Student: The target is a chalcone isomerase domain-containing protein from Methylomonas.

Target sequence: MAGAGSGRHRRASGCSARRWWRAFPARVWLVLGLALSGPAGAGGYALPADADAVILRFDLAGGMQSRPADSPLLTLTAGGRLTGSAAWFGDGADRSRQLAPAEVQALLTYLLADQRLPDLAAASIAERIRALRAADGRLFNIADAPTTRIELALPEHRHSVEFYAVDAGASQFPEIAELQRLRAIQNRLREVLDSLR

Starting nanobody: QVQLQESGGGLVEAGGSLRLSCLGSGLTFANTWGGWFRQAPGKEREFVASIVGSRGSTNYADSVKGRFTISRDNAKNTVYLQMSSLKPEDTAVYYCAGEGENLQDVWGQGTQVTVSS

Computed backbone of the complex, before any changes:
């Protein structure tokens, strides 16, 4: 009897595929930070006054996973503390780094302006998938995939998206631009996690 | 816990008609997706018809267009396939399909349709 059925987590982090990700040094973040120096008076996105307030959460939850539900892989606070879960690194310790205010704003600009996270809704993506399946009988049977969860909580921007099997879905349905953008966001956040290695 | 149950198959002469039914439990057709597929011996399973979304938009394989009609009764959570002008090449096991958790396909056990010439 293999004791795996009792809640053995699938470490679906895609560790082998992330070797490409180590090529994204901190300088990539500095380039994105230039968006914060945009139009006079813009000032960037407003943040909660409480520096410990979590403004971004990212998780990849498995279907057979027994990891605590409120233990995301990545958090970012208003004060700029970026924390990656020990579950991502596999060595028993969370890792943290302090982001400069410009780095925080660059990440928010990527999510809100470049990728337009507020326009991504799981229900809308599901409707697009249904339409394609109805048109040509395309099937969607993916086992043991993670569920992507992204939550953004700012005074003026509160957004949440949750979607099963983003990687496989984006490959299976290349026509769905919103799903390609969701995969892109997921991959950027994986790169952010990997930057803490 | 999610189940699809087909009924209405049988033997029919060419030119005849049959109505297939698919009762869903543990899933809901009304706002998602329901469809019919078929598989003849030695062939791959192929798309027949679908009904999608709250508006009930329909689509059909070219081989059955004009002869088959898909519909649903949301109150009974049932999808129907009305088959008319049946041909021997329509002989197959007909499978109902729908949307389960996480958009995954759910299949019925199938019902045999045999069209004699």
């Amino acid at each position: 009897m293999a004791g795996a059925g009792s809640g053995r987590h699938r470490r679906a982090s895609g560790c082998s595929a992330r070797r490409w990700w180590r090529a994204f040094p901190a300088r990539v973040w500095l380039v994105l930070g230039l968006a914060l120096s945009g139009p006079a008076g813009a000032g960037g996105y407003a943040l909660p006054a409480d520096a410990d307030a979590v403004i971004l959460r990212f998780d990849l939850a498995g279907g057979m996973q027994s990891r605590p539900a409120d233990s995301p892989l990545l958090t970012l606070t208003a004060g700029g503390r970026l924390t990656g879960s020990a579950a991502w690194f596999g060595d028993g310790a969370d890792r943290s780094r302090q982001l400069a205010p410009a780095e925080v704003q660059a990440l928010l600009t990527y999510l809100l302006a470049d990728q337009r996270l507020p326009d991504l809704a799981a229900a809308s993506i599901a409707e697009r998938i249904r339409a394609l399946r109805a048109a040509d009988g395309r099937l969607f049977n993916i086992a043991d995939a993670p569920t992507t969860r992204i939550e953004l909580a700012l005074p003026e921007h509160r957004h949440s998206v949750e979607f099963y099997a983003v990687d496989a879905g984006a490959s299976q349905f290349p026509e769905i631009a919103e799903l390609q953008r969701l995969r892109a966001i997921q991959n950027r956040l994986r790169e952010v996690l990997d930057s803490l290695r | 816990q999610v189940q699809l149950q087909e009924s209405g198959g049988g033997l029919v002469e060419a030119g005849g008609s049959l109505r297939l039914s698919c009762l869903g439990s543990g899933l809901t057709f009304a706002n998602t997706w329901g469809g019919w597929f078929r598989q003849a011996p030695g062939k791959e399973r192929e798309f027949v018809a679908s009904i999608v979304g709250s508006r009930g938009s329909t689509n059909y394989a070219d081989s059955v267009k004009g002869r088959f009609t898909i519909s649903r009764d949301n109150a009974k959570n049932t999808v129907y396939l009305q088959m008319s002008s049946l041909k021997p090449e329509d002989t197959a096991v007909y499978y109902c399909a729908g949307e389960g958790e996480n958009l995954q396909d759910v299949w019925g056990q199938g019902t045999q349709v045999t069209v004699s010439s």

Tutor: Every structure and effect here comes from computational prediction, with nothing measured in a lab.

Student: The first variant carries W33K and L103Y. The binder's W33, in CDR1, rests against target R130 and R133. Its L103, in CDR3, contacts target A126, F140 and F163 and makes a backbone hydrogen bond to R133. What happens?

Tutor: The pair is predicted to be strongly deleterious, and no reliable binding arrangement emerges. Lysine may be repelled by the arginines, or tyrosine may crowd a hydrophobic site.

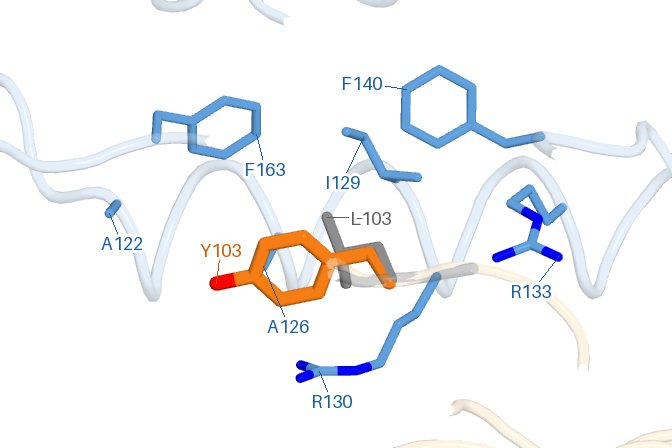
L103Y near target A126, F140 and F163, with the old side chain gray, the new one orange and target residues blue. Each close-up shows one of several predicted models, with close polar atoms joined by dashes; the text goes by what most predictions agree on, which may be fewer bonds.

Student: What about T32S with Q104L? T32 touches target R130, while Q104 contacts target Y164 and hydrogen-bonds to the backbone of I142.

Tutor: That is a predicted loss, with the nanobody's placement uncertain. Serine lacks threonine's methyl group and leucine's side chain cannot hydrogen-bond, so either could contribute.

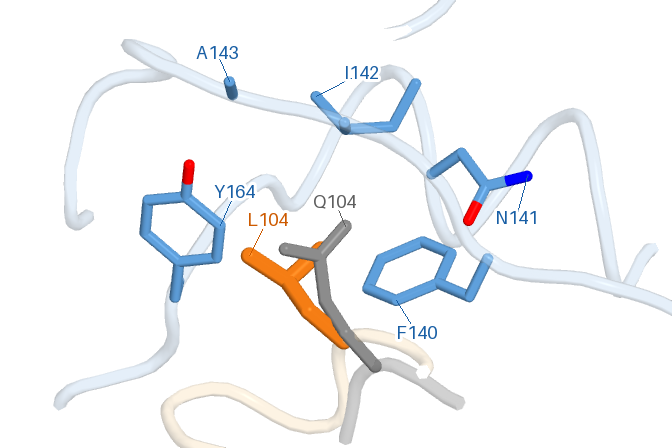
Q104L beside target I142 and Y164.

Student: And N59L with G98A? N59, in CDR2, touches target A135 and hydrogen-bonds to its backbone, while G98, in CDR3, grazes target R133.

Tutor: This variant is computed to be unfavorable and has no dependable pose. Leucine may forfeit the polar contact, or alanine may need room that glycine does not.

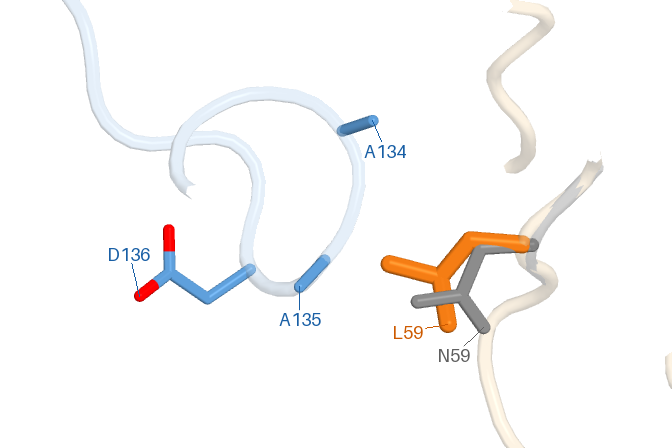
N59L overlaid on the parent's pose near target A134, A135 and D136.

Student: Next come N31Q and D105V. N31, in CDR1, brushes target R130. D105, in CDR3, forms a salt bridge with target R133, touches L139 and N141, and hydrogen-bonds with F140 and N141.

Tutor: Together they are predicted to be beneficial, and this variant becomes the parent. Q31 still only brushes target R130. V105 lies against target R133 and L139 and keeps the backbone hydrogen bond to N141. Binder E99 gains a salt bridge to target R133, and binder L103 reaches target R130. Valine plausibly suits the nearby leucine and arginine's hydrocarbon stem, though neither mutation is tested alone.

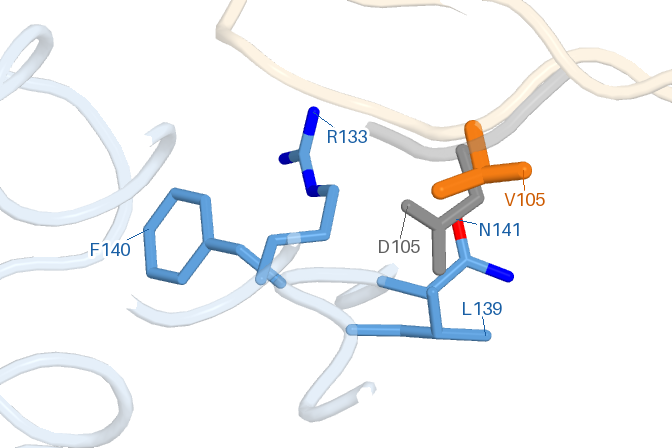
D105V among target R133, L139, F140 and N141.

Student: How do W33Y and E99Q fare? In this parent, W33 touches target R133, and E99, in CDR3, forms salt bridges with target R130 and R133.

Tutor: They bring a large predicted loss, leaving no trustworthy pose. Glutamine removes the charge that complements the arginines, and tyrosine offers a smaller aromatic face. Both may matter.

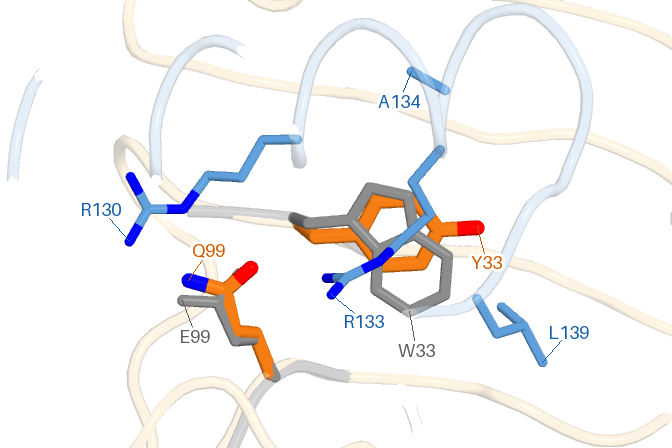
W33Y and E99Q overlaid on the parent's pose near target R130 and R133.

Student: Suppose W33Q comes with N102F. W33 meets target R133, and N102, in CDR3, lies against target Y164.

Tutor: The result is expected to be a much weaker binder, and its contacts cannot be assigned. Losing tryptophan's broad ring, a good partner for arginine, is one possible cause, and phenylalanine's bulk is another.

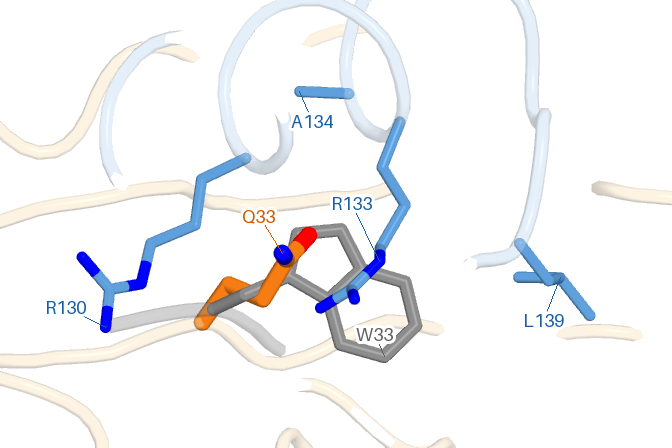
W33Q overlaid on the parent's pose beside target R130, R133 and A134.

Student: What of T32W and N59Y? T32 now only skims target R130, and N59 contacts target A134 and A135.

Tutor: The combination is predicted to be damaging. The pose shifts, with W32 against target R130 and Y59 still on both alanines. Binder W33, E99 and L103 add contacts to target A134, R133 and I129, respectively. These contacts do not explain the loss.

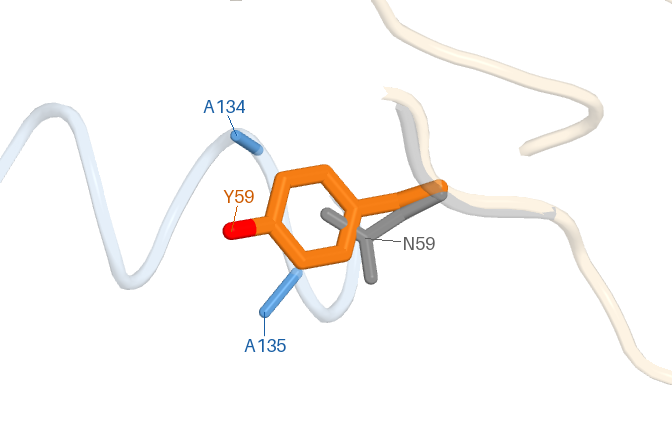
N59Y near target A134 and A135, with the parent overlaid on the variant's pose.

Student: Then W33A and N102M, where the parent's residues touch target R133 and Y164, respectively?

Tutor: They are computed to be highly unfavorable, with no clear placement. Alanine removes the ring entirely. Each replacement of W33 accompanies a large loss, suggesting that tryptophan matters, although a second mutation is always present.

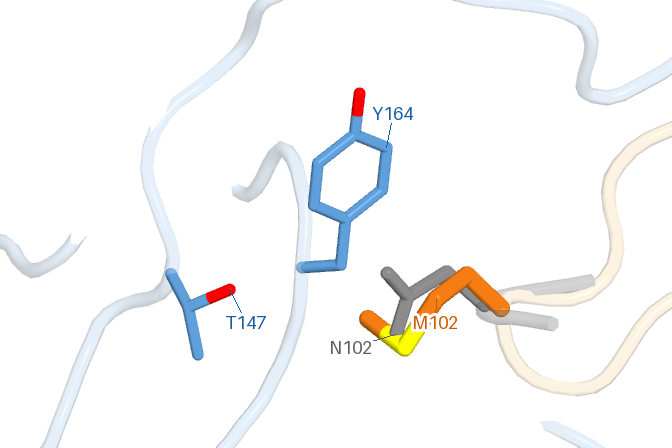
N102M overlaid on the parent's pose near target T147 and Y164.

Student: How about V52S with N102P? V52, in CDR2, sits against target R130 and A134, and N102 against target Y164.

Tutor: A large loss is predicted, and the binding geometry is unresolved. Serine may give up hydrophobic contact with the target helix, while proline may distort CDR3.

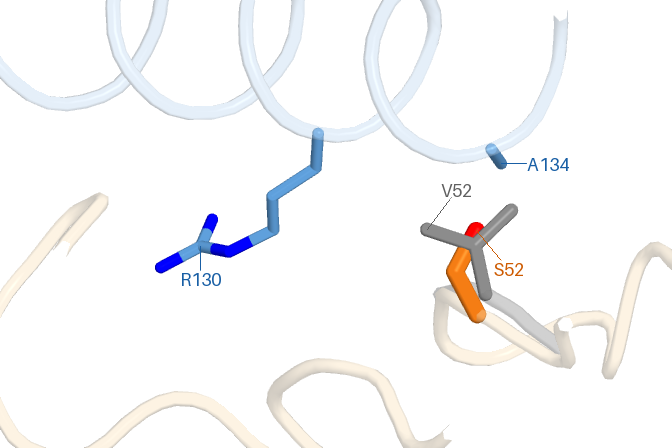
V52S overlaid on the parent's pose beside target R130 and A134.

Student: Consider Q31D and L103E. Q31 grazes target R130, while L103 nestles among target A126, R130, F140 and F163.

Tutor: This pair is predicted to be severely damaging and yields no credible pose. Burying a carboxylate beside phenylalanines is probably costly, though Q31D could contribute.

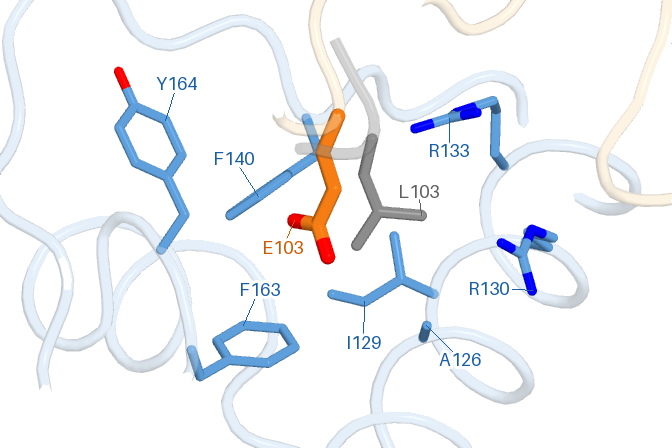
L103E overlaid on the parent's pose among target A126, R130, F140 and F163.

Student: And V52W with L103K? V52 contacts target R130 and A134, and L103 occupies that same largely nonpolar site.

Tutor: A far weaker binder is expected, again without a settled arrangement. The site may reject either charge, and tryptophan may be too large against the helix.

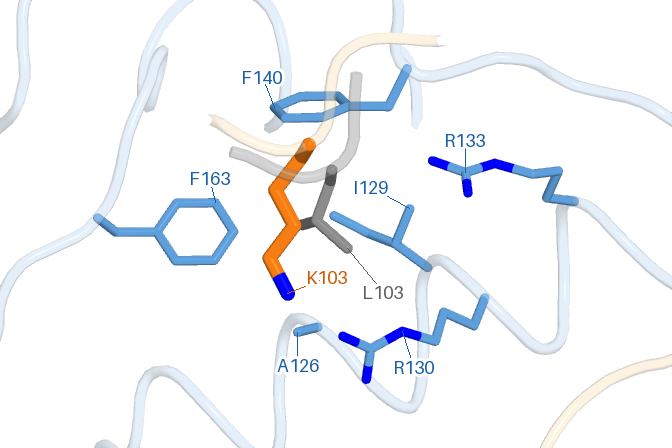
L103K overlaid on the parent's pose near target A126, I129, F140 and F163.

Student: What happens with S50G and E101K? S50, in CDR2, touches target A134 and hydrogen-bonds to its backbone. E101, in CDR3, has no consistent target contact.

Tutor: The variant is predicted to be advantageous and becomes the parent. G50 hardly reaches target A134, and K101 finds no consistent partner. Binder F47 gains contact with target A135 and binder V52 with target A131, while binder L103 loses its contact with target R130. Glycine may let its neighbors settle closer to the helix, but the charge reversal could also matter.

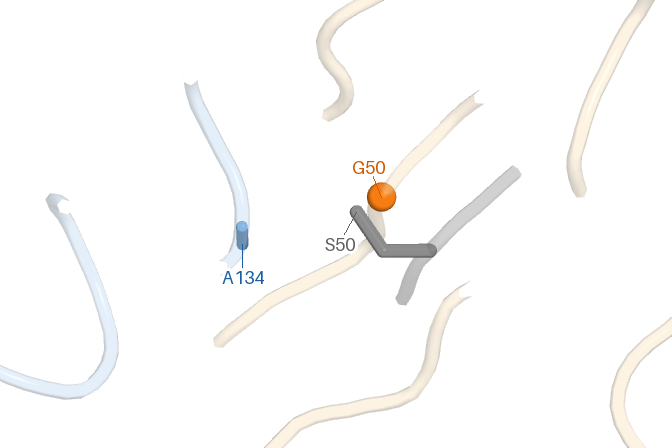
S50G beside target A134.

Student: On this parent, what do V52S and N102E do? V52 touches target R130, A131 and A134, and N102 touches target Y164.

Tutor: They are computed to be unfavorable. S52 retains only a faint contact with target A134, while E102 stays against target Y164. Lost packing on the helix seems the likelier cause.

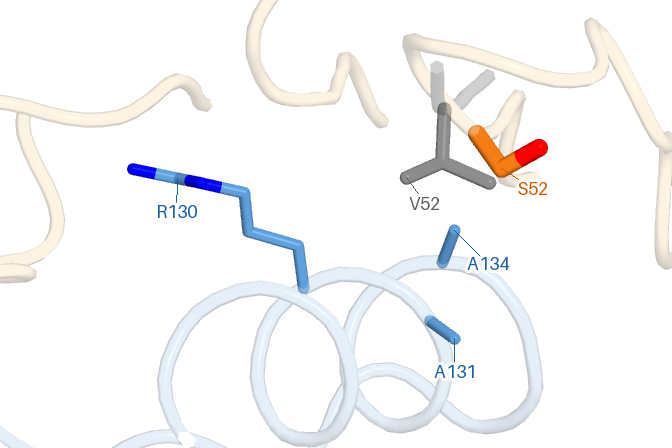
V52S near target R130, A131 and A134.

Student: Next are N59L and E99L. N59 lies against target A134 and A135, and E99 forms a salt bridge with target R130.

Tutor: These are predicted to be strongly deleterious, and no pose is convincing. Leucine cannot form the salt bridge, a likely cost, although N59L also appears in an earlier loss.

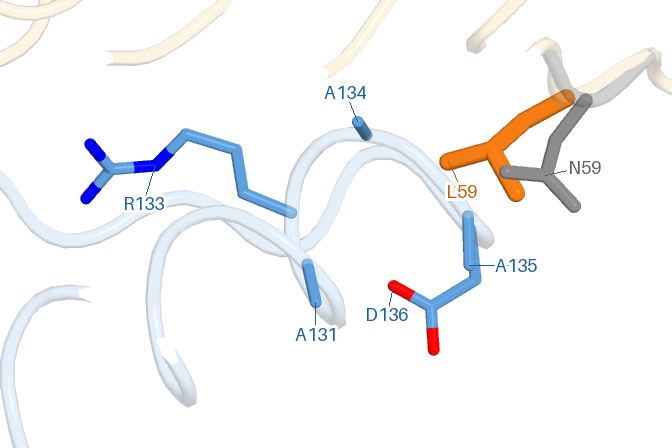
N59L overlaid on the parent's pose beside target A134, A135 and D136.

Student: What about L103I and Q104R? L103 contacts target A126, F140 and F163. Q104 hydrogen-bonds to the backbones of target F140 and I142 and touches N141 and Y164.

Tutor: The predicted loss is large. I103 keeps both target phenylalanines but trades A126 for I129. R104 loses the hydrogen bonds and makes only glancing contacts, while binder N59 gains a hydrogen bond to target A134's backbone. Arginine probably fits the target loop poorly, though isoleucine's shape may also count.

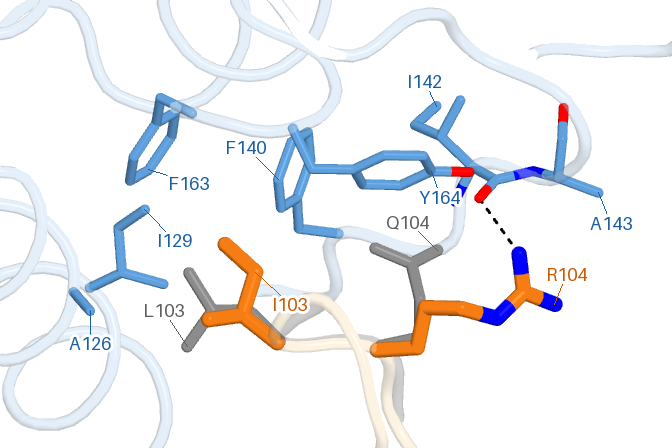
L103I and Q104R among target A126, I129, F140, I142, F163 and Y164.

Student: Which design is best overall?

Tutor: The one carrying N31Q, S50G, E101K and D105V. It shows a large predicted gain over the start, and its interface is modelled with moderate confidence.

Final sequence: QVQLQESGGGLVEAGGSLRLSCLGSGLTFAQTWGGWFRQAPGKEREFVAGIVGSRGSTNYADSVKGRFTISRDNAKNTVYLQMSSLKPEDTAVYYCAGEGKNLQVVWGQGTQVTVSS

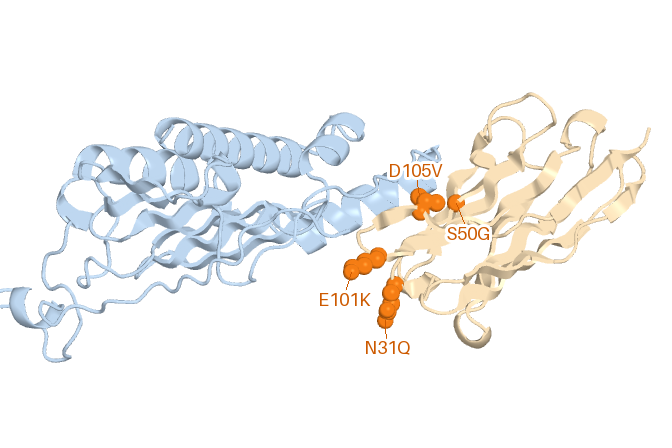
The final complex, with the target pale blue, the binder pale orange and side chains that differ from the start as orange spheres.

Student: What does this target want from a binder?

Tutor: Mutations come in pairs, so individual roles are inferred. Along the target helix, the predictions favor the binder's aromatic W33 against R130 and R133, acidic E99 against R130, and compact, hydrophobic V52 against A131 and A134. Binder F47 and N59 cover target A134 and A135, with glycine at binder position 50 nearby.

In CDR3, they favor leucine at 103 against target F140 and F163, asparagine at 102 against target Y164, and glutamine at 104 bonding to the target loop's backbone. Nonpolar V105 joins framework F37 and W107 around target L139.

They disfavor replacing the binder's W33 or Q104, neutralizing E99, putting a charge at 103, making 52 polar or bulky, and placing leucine or tyrosine at 59.